The target is the HigA family addiction module antidote protein from a Verrucomicrobiota bacterium.

Target sequence: MNPTASRIHPGIILRTEFFEPMAITQLAAAKATGIPQSRLSEILAGRRSITPDTAARLGRYFRVDPRNWLNLQVAFDLWKLEQASGRQLNRDVKPLVAA

Starting binder sequence: MIDLKEVLKIIREIFARFLRELEENPEDFDIQDFIDALYDAYEEFKAENDDEEENERVEIIIEFKIDIMENQSQ

The predicted pose of the binder on its target:
């Protein structure tokens, strides 16, 4: 896996690999973490980013390092940016040239 | 032929066994056995699967679980 690129939104991984296999309801997780249920729903659908605050809450709930969630979010954001704007970024930004 | 649903089920079972073993037998625990099992499952799936998006999805999932496993065993 290339850790700097990810096609899958971290909320999809959270849903399919934690919530569904462990039979955790969104309502129970929202109550336990303090994350509003509507926000959690959007994250699990892949429509909303995981912020540092959300990562910290999920990290305590699942006993995982919050950086794991944020790293996946960064990888997804960078992949999405490359798809949408990668050619434009190559035109706009040239590497520093050593003399 | 193992399809996407089957390989993800295998990966989830390996991860569940890791969590159980970490809780029950932390001193006899060898994280590498679980990491090897995850990559074995991925390589077996990839060898018979031409769908690159499915292969990438499985790879992302195992790398994420491996990161968790390494952090949990600290």
């Amino acid at each position: 896996m290339n850790p700097t690129a990810s096609r899958i939104h971290p909320g999809i991984i959270l849903r399919t690999e934690f919530f569904e296999p462990m039979a955790i309801t969104q309502l129970a997780a929202a109550k336990a973490t303090g994350i509003p249920q509507s926000r959690l729903s959007e994250i699990l659908a892949g429509r909303r980013s995981i912020t540092p605050d959300t990562a910290a809450r999920l990290g305590r709930y699942f006993r995982v390092d919050p950086r794991n969630w944020l790293n996946l979010q960064v990888a997804f954001d960078l992949w999405k940016l490359e798809q949408a704007s990668g050619r434009q970024l190559n035109r706009d930004v040239k590497p520093l040239v050593a003399a | 032929m193992i399809d996407l649903k089957e390989v993800l089920k295998i990966i989830r079972e390996i991860f569940a066994r890791f969590l159980r073993e970490l809780e029950e037998n932390p001193e006899d625990f060898d994280i590498q056995d679980f990491i090897d099992a995850l990559y074995d499952a991925y390589e077996e799936f990839k060898a018979e699967n031409d769908d690159e998006e499915e292969n990438e999805r499985v790879e992302i999932i195992i790398e994420f679980k491996i990161d968790i496993m390494e952090n949990q065993s600290q």

All structures and binding effects described here are computed, not measured.

What does R12K do in the binder's first helix?

Result: Predicted binding is weaker. R12 hydrogen-bonds to the backbone of target T16 and forms a salt bridge with target E17, whereas the lysine candidate has no reliable placement. Lysine keeps the charge, so arginine's reach and forked hydrogen-bonding tip probably matter.

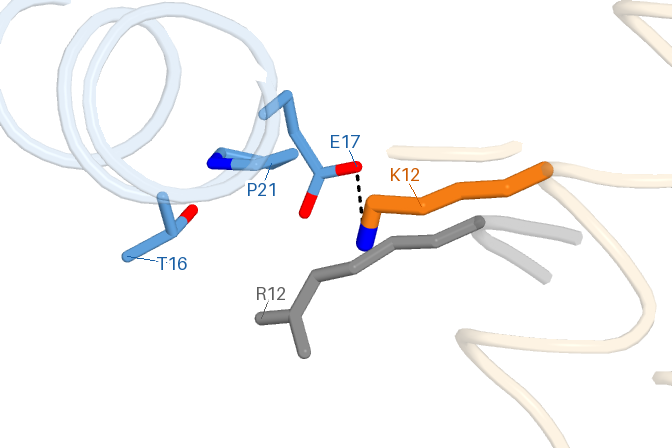
R12K near target T16, E17 and P21, with the old side chain gray, the new one orange and target residues blue. Throughout, dashed lines are the polar contacts of just the one model drawn; some don't hold up in repeat predictions, and the text doesn't count them.

How does I68L, in the binder's third helix, fare?

Result: It scores below the starting design. I68 rests against target F18 and V64, and with leucine the model cannot settle on a pose. The two side chains are equally large and similarly nonpolar, which points to a difference in fit.

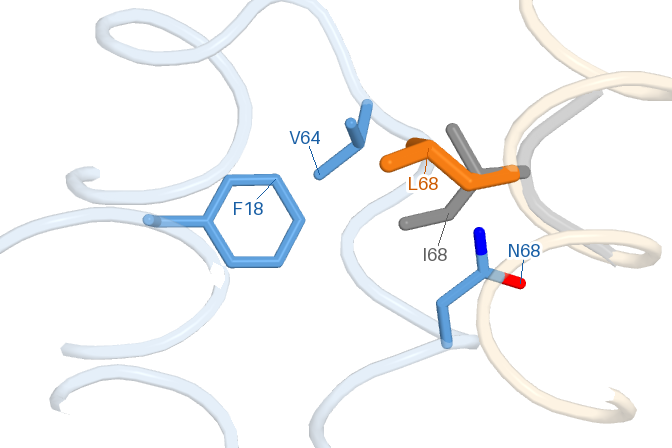
I68L laid onto the earlier pose, with target F18, V64 and N68.

What follows from reversing a third-helix charge with E59R?

Result: Predicted binding is about the same. Neither side chain keeps steady contact with the target, which may be why the charge matters so little. The starting design stays.

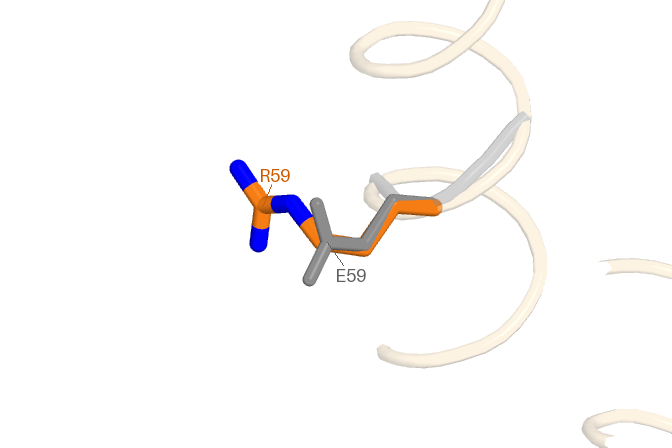
E59R, with the old binder laid onto the new pose and no target residue close enough to draw.

What happens with E56Y, one turn earlier on that helix?

Result: The candidate is far less likely to bind, by the model. E56 forms a salt bridge with R7, in a target loop. Neutral tyrosine cannot supply that charge pairing, and no convincing pose emerges.

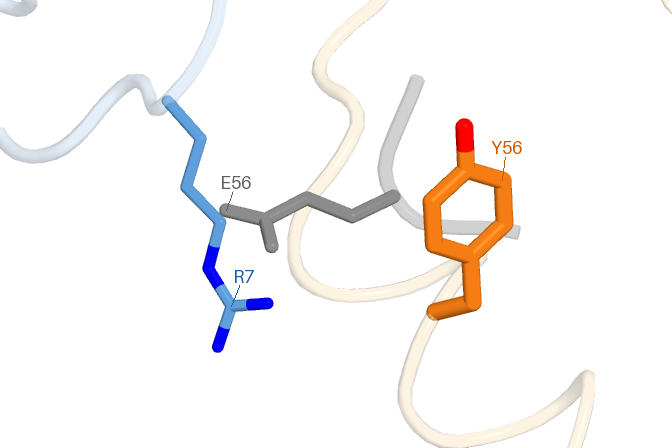
E56Y laid onto the earlier pose, beside target R7.

How do E63M and I68S act together in the third helix?

Result: The pair scores level with the starting design and is not kept. E63 has no steady partner, while methionine lies against target M1 and N2. Serine gives up isoleucine's packing with target F18 and V64, only grazing R63, V64 and N68. A gain may offset a loss, but neither substitution is tested alone.

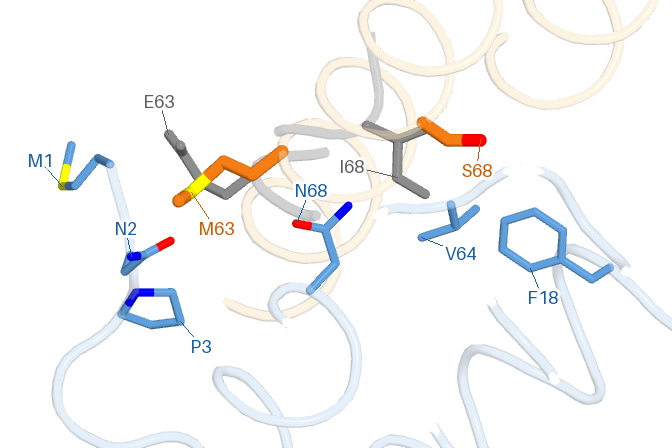
E63M and I68S with target M1, N2, P3, F18, V64 and N68.

What does a tryptophan do in the third helix, as E56W?

Result: Predicted binding is much weaker. As with tyrosine, the model finds no dependable pose. An aromatic ring can stack against arginine, but here it appears to be no replacement for the salt bridge to target R7.

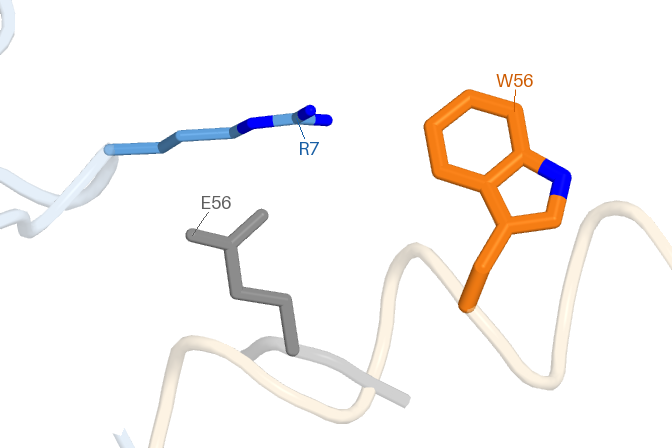
E56W laid onto the earlier pose, beside target R7.

What comes of enlarging a third-helix ring with F64W?

Result: The score hardly moves, and F64 stays. Phenylalanine nestles among target F18, N68, W69 and L72. Tryptophan keeps these partners, reaches target I13 and hydrogen-bonds to the backbone of target N68. However, the pose shifts: binder R57 gains a hydrogen bond to target T16, while binder K65 and I68 lose packing with target E17 and F18, respectively. These changes may cancel.

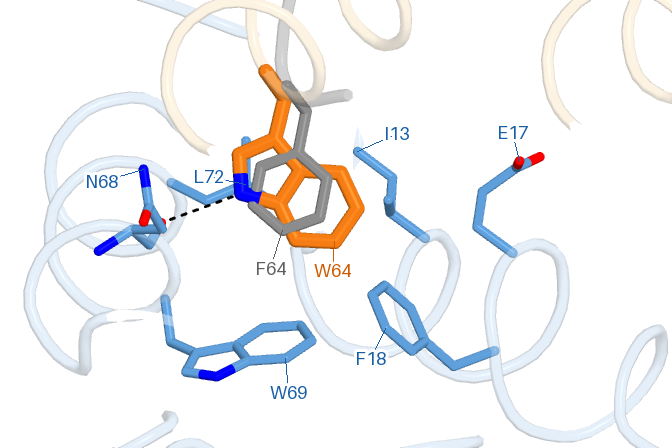
F64W among target I13, E17, F18, N68, W69 and L72.

How does D67E, which lengthens a third-helix acid, fare?

Result: This candidate is more likely to bind, by the model, and becomes the best design so far. Aspartate only brushes target N68. Glutamate lies against target V64 and hydrogen-bonds to N68 and the backbone of D65. Its extra carbon seems to bring these partners within reach.

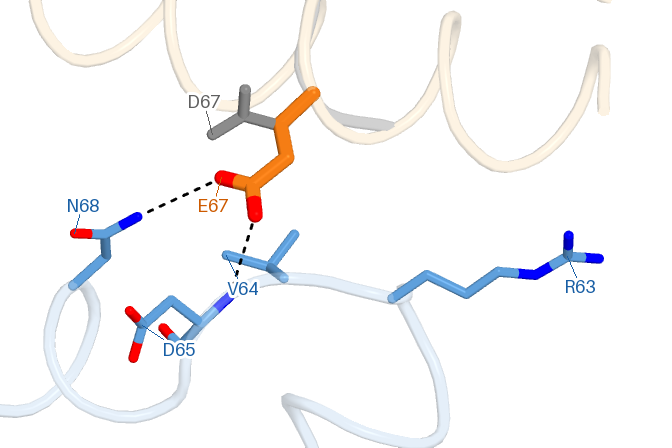
D67E, with the old binder laid onto the new pose, near target R63, V64, D65 and N68.

With E67 in place, what does E56L do?

Result: It scores far below the best design so far. Leucine cannot pair with target R7, and the binder again has no trustworthy placement. Aromatic and aliphatic replacements fare alike, suggesting that the lost negative charge is the common cause.

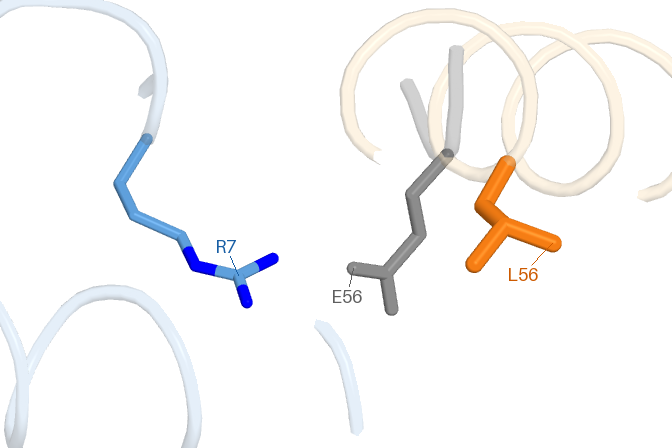
E56L laid onto the earlier pose, beside target R7.

What about L19Q in the first helix, together with D51E in a binder loop?

Result: Predicted binding is essentially unchanged, and neither is carried forward. Glutamine loses leucine's nonpolar contact with target M22, and neither acid at 51 has a steady partner. As the pose shifts, binder I60 meets target I8 and binder N71 hydrogen-bonds to target N68. Meanwhile, binder K65 loses its hydrogen bond to the target E17 backbone, and binder I68 leaves target F18.

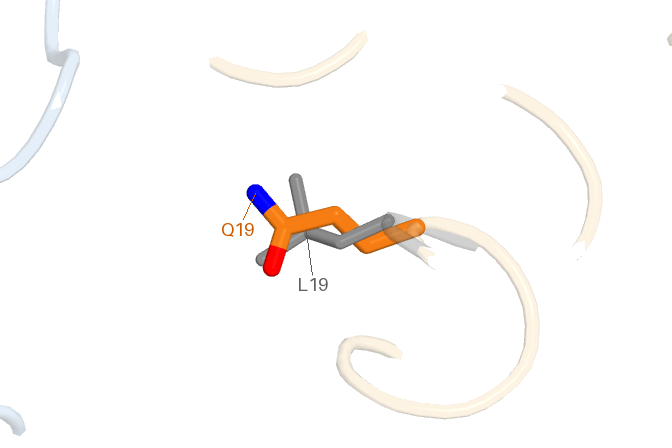
L19Q, with the old binder laid onto the new pose and no target residue close enough to draw.

What does Q72W do near the end of the third helix?

Result: It scores about even with the best design so far and is set aside. Glutamine just skims target R63, while tryptophan leans on target M22 and hydrogen-bonds to the backbone of target F62. The contacts do not explain why this brings no benefit.

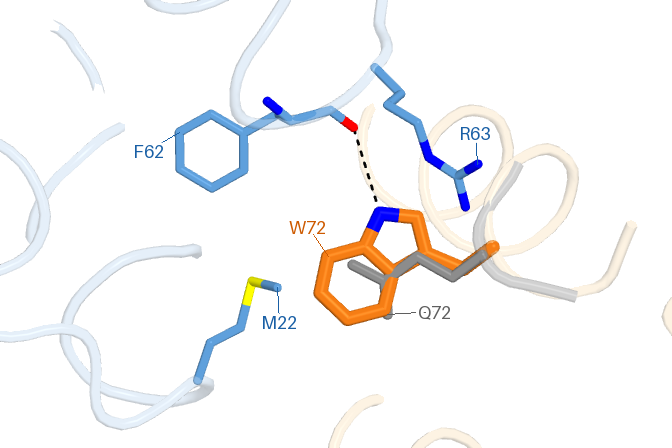
Q72W with target M22, F62 and R63.

What happens when two third-helix charges become amides, with R57Q and E67Q?

Result: Predicted binding is much stronger, and both substitutions enter the best design so far. R57 lies against target I8, whereas Q57 hydrogen-bonds to that residue's backbone and touches target I13 and L72. Q67 keeps glutamate's contacts with target V64 and the D65 backbone, but loses the hydrogen bond to N68. Elsewhere, binder L4, F15 and I60 gain packing with target I8, P21 and N68, respectively, while binder R12, F64 and I68 each lose some.

Removing charges near target R7 and D65 could ease repulsion. An amide can also donate a hydrogen bond to a backbone carbonyl, which a charged carboxylate cannot. The credit cannot be divided between the two substitutions.

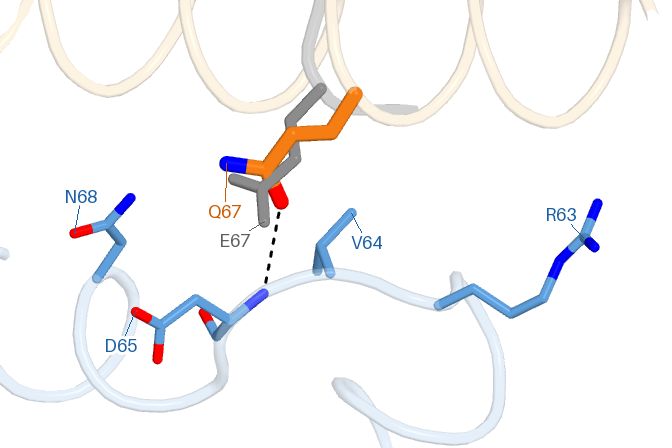
E67Q with target R63, V64, D65 and N68.

How do R12Y in the first helix and E53Y in the third fare together?

Result: The candidate falls far below the best design so far. Y12 touches target P21 in place of arginine's salt bridge to E17. Y53 lies along target R7 and I8, but lacks glutamate's salt bridge to R7. The pose shifts, giving binder E56 new hydrogen bonds to target S6 and R7 while binder L4 and F15 lose their packing. The missing charge pairs are a plausible cause, though their separate costs are unknown.

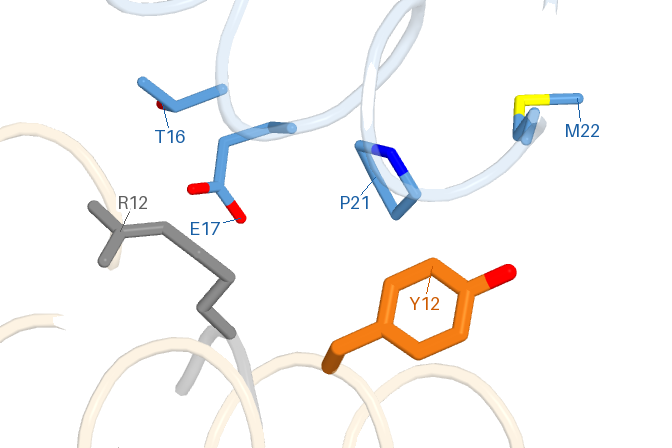
R12Y with target T16, E17, P21 and M22.

What is the effect of Q57N with Q67L in the third helix?

Result: By the model, binding becomes much less likely. The shorter asparagine touches target A5, giving up the hydrogen bond to the I8 backbone and the contacts with I13 and L72. Leucine still meets target V64 but cannot hydrogen-bond to the D65 backbone. Binder D51 also loses a salt bridge to target R7. Glutamine's length and polar tip may both matter, although neither position is isolated.

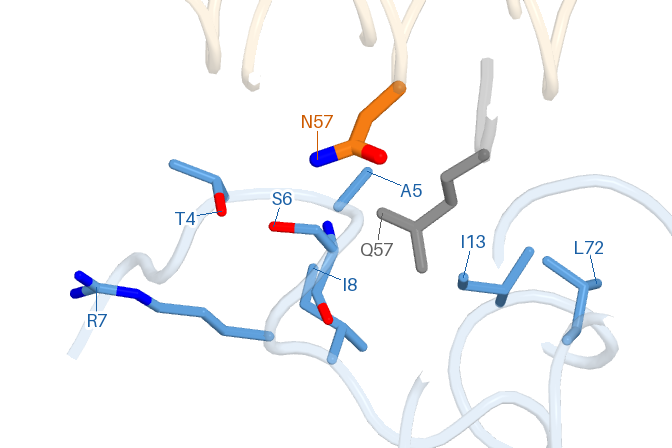
Q57N with target T4, A5, S6, R7, I8, I13 and L72.

What does F64L do in the third helix?

Result: Predicted binding is stronger, making this the best design so far. Leucine keeps the partners phenylalanine has at this stage: target F18, V64, N68 and W69. Binder I68 regains target V64, while binder Q57 loses target L72. Since tryptophan earlier brings no gain, a ring appears unnecessary, and the smaller side chain may let the helix settle more comfortably.

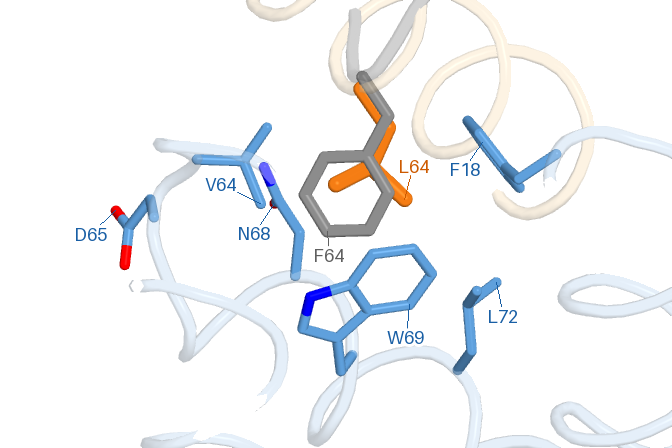
F64L among target F18, V64, D65, N68, W69 and L72.

With L64 in place, how does its helical neighbor respond to I68M?

Result: The candidate is less likely to bind, by the model, so I68 stays. Isoleucine contacts target F18, M22, F62 and V64, and methionine trades M22 for W69. With leucine also scoring lower earlier, isoleucine's compact, branched shape may suit this patch, though the serine pairing shows that it is not always indispensable.

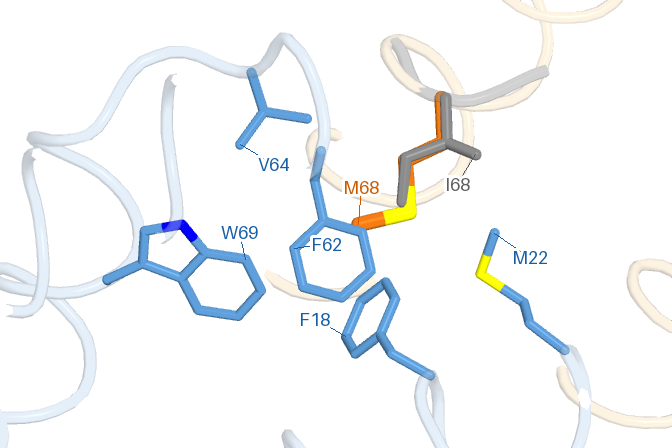
I68M with target F18, M22, F62, V64 and W69.

What follows from K65Y in the third helix?

Result: Predicted binding stays about level, and K65 is retained. Lysine forms a salt bridge with target E17, hydrogen-bonds to its backbone and touches target F18. Tyrosine keeps the backbone bond and the F18 contact, and replaces the salt bridge with a hydrogen bond and packing. That may compensate for the lost charge, although binder E53 also loses its salt bridge to target R7.

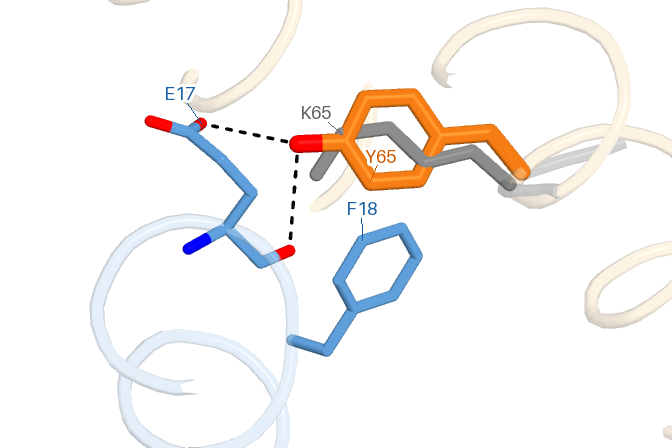
K65Y with target E17 and F18.

The best design overall carries R57Q, F64L and D67Q, the last reached by way of glutamate. It scores far above the starting design, and its predicted interface is confident.

Final binder sequence: MIDLKEVLKIIREIFARFLRELEENPEDFDIQDFIDALYDAYEEFKAENDDEEENEQVEIIIELKIQIMENQSQ

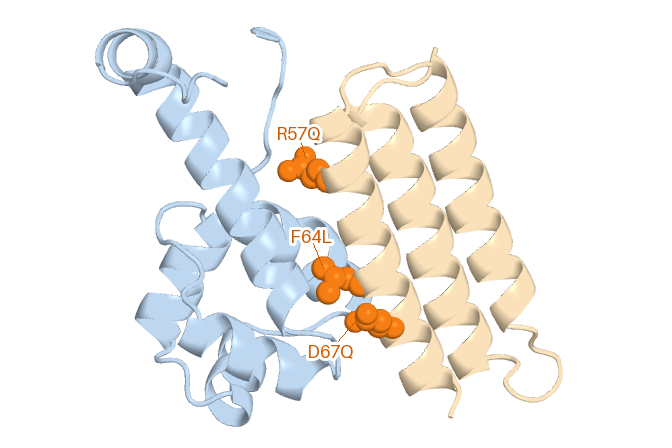
The final complex, with the target pale blue, the binder pale orange and side chains that differ from the start as orange spheres.

For this target, the predictions favor a binder whose third helix carries most of the interface. Its nonpolar center is leucine at 64 and isoleucine at 68, set against target F18, V64 and their neighbors. Binder I60 and I61 flank it, and first-helix F15 and L19 cover target P21 and M22. Glutamines at 57 and 67, favored as a pair, reach the backbone of target I8 and D65. Around the edge, the model prefers arginine at 12 for target T16 and E17, and glutamates at 53 and 56 near target R7, even though E56 shows no steady contact in the final pose. Position 65 accepts lysine or tyrosine against target E17.

The predictions argue against aromatic or aliphatic replacements for E56, lysine at 12, and leucine or methionine at 68. They also disfavor tyrosines at 12 and 53 together, and asparagine at 57 combined with leucine at 67. Tryptophan at 64 or 72 adds contacts without a predicted gain.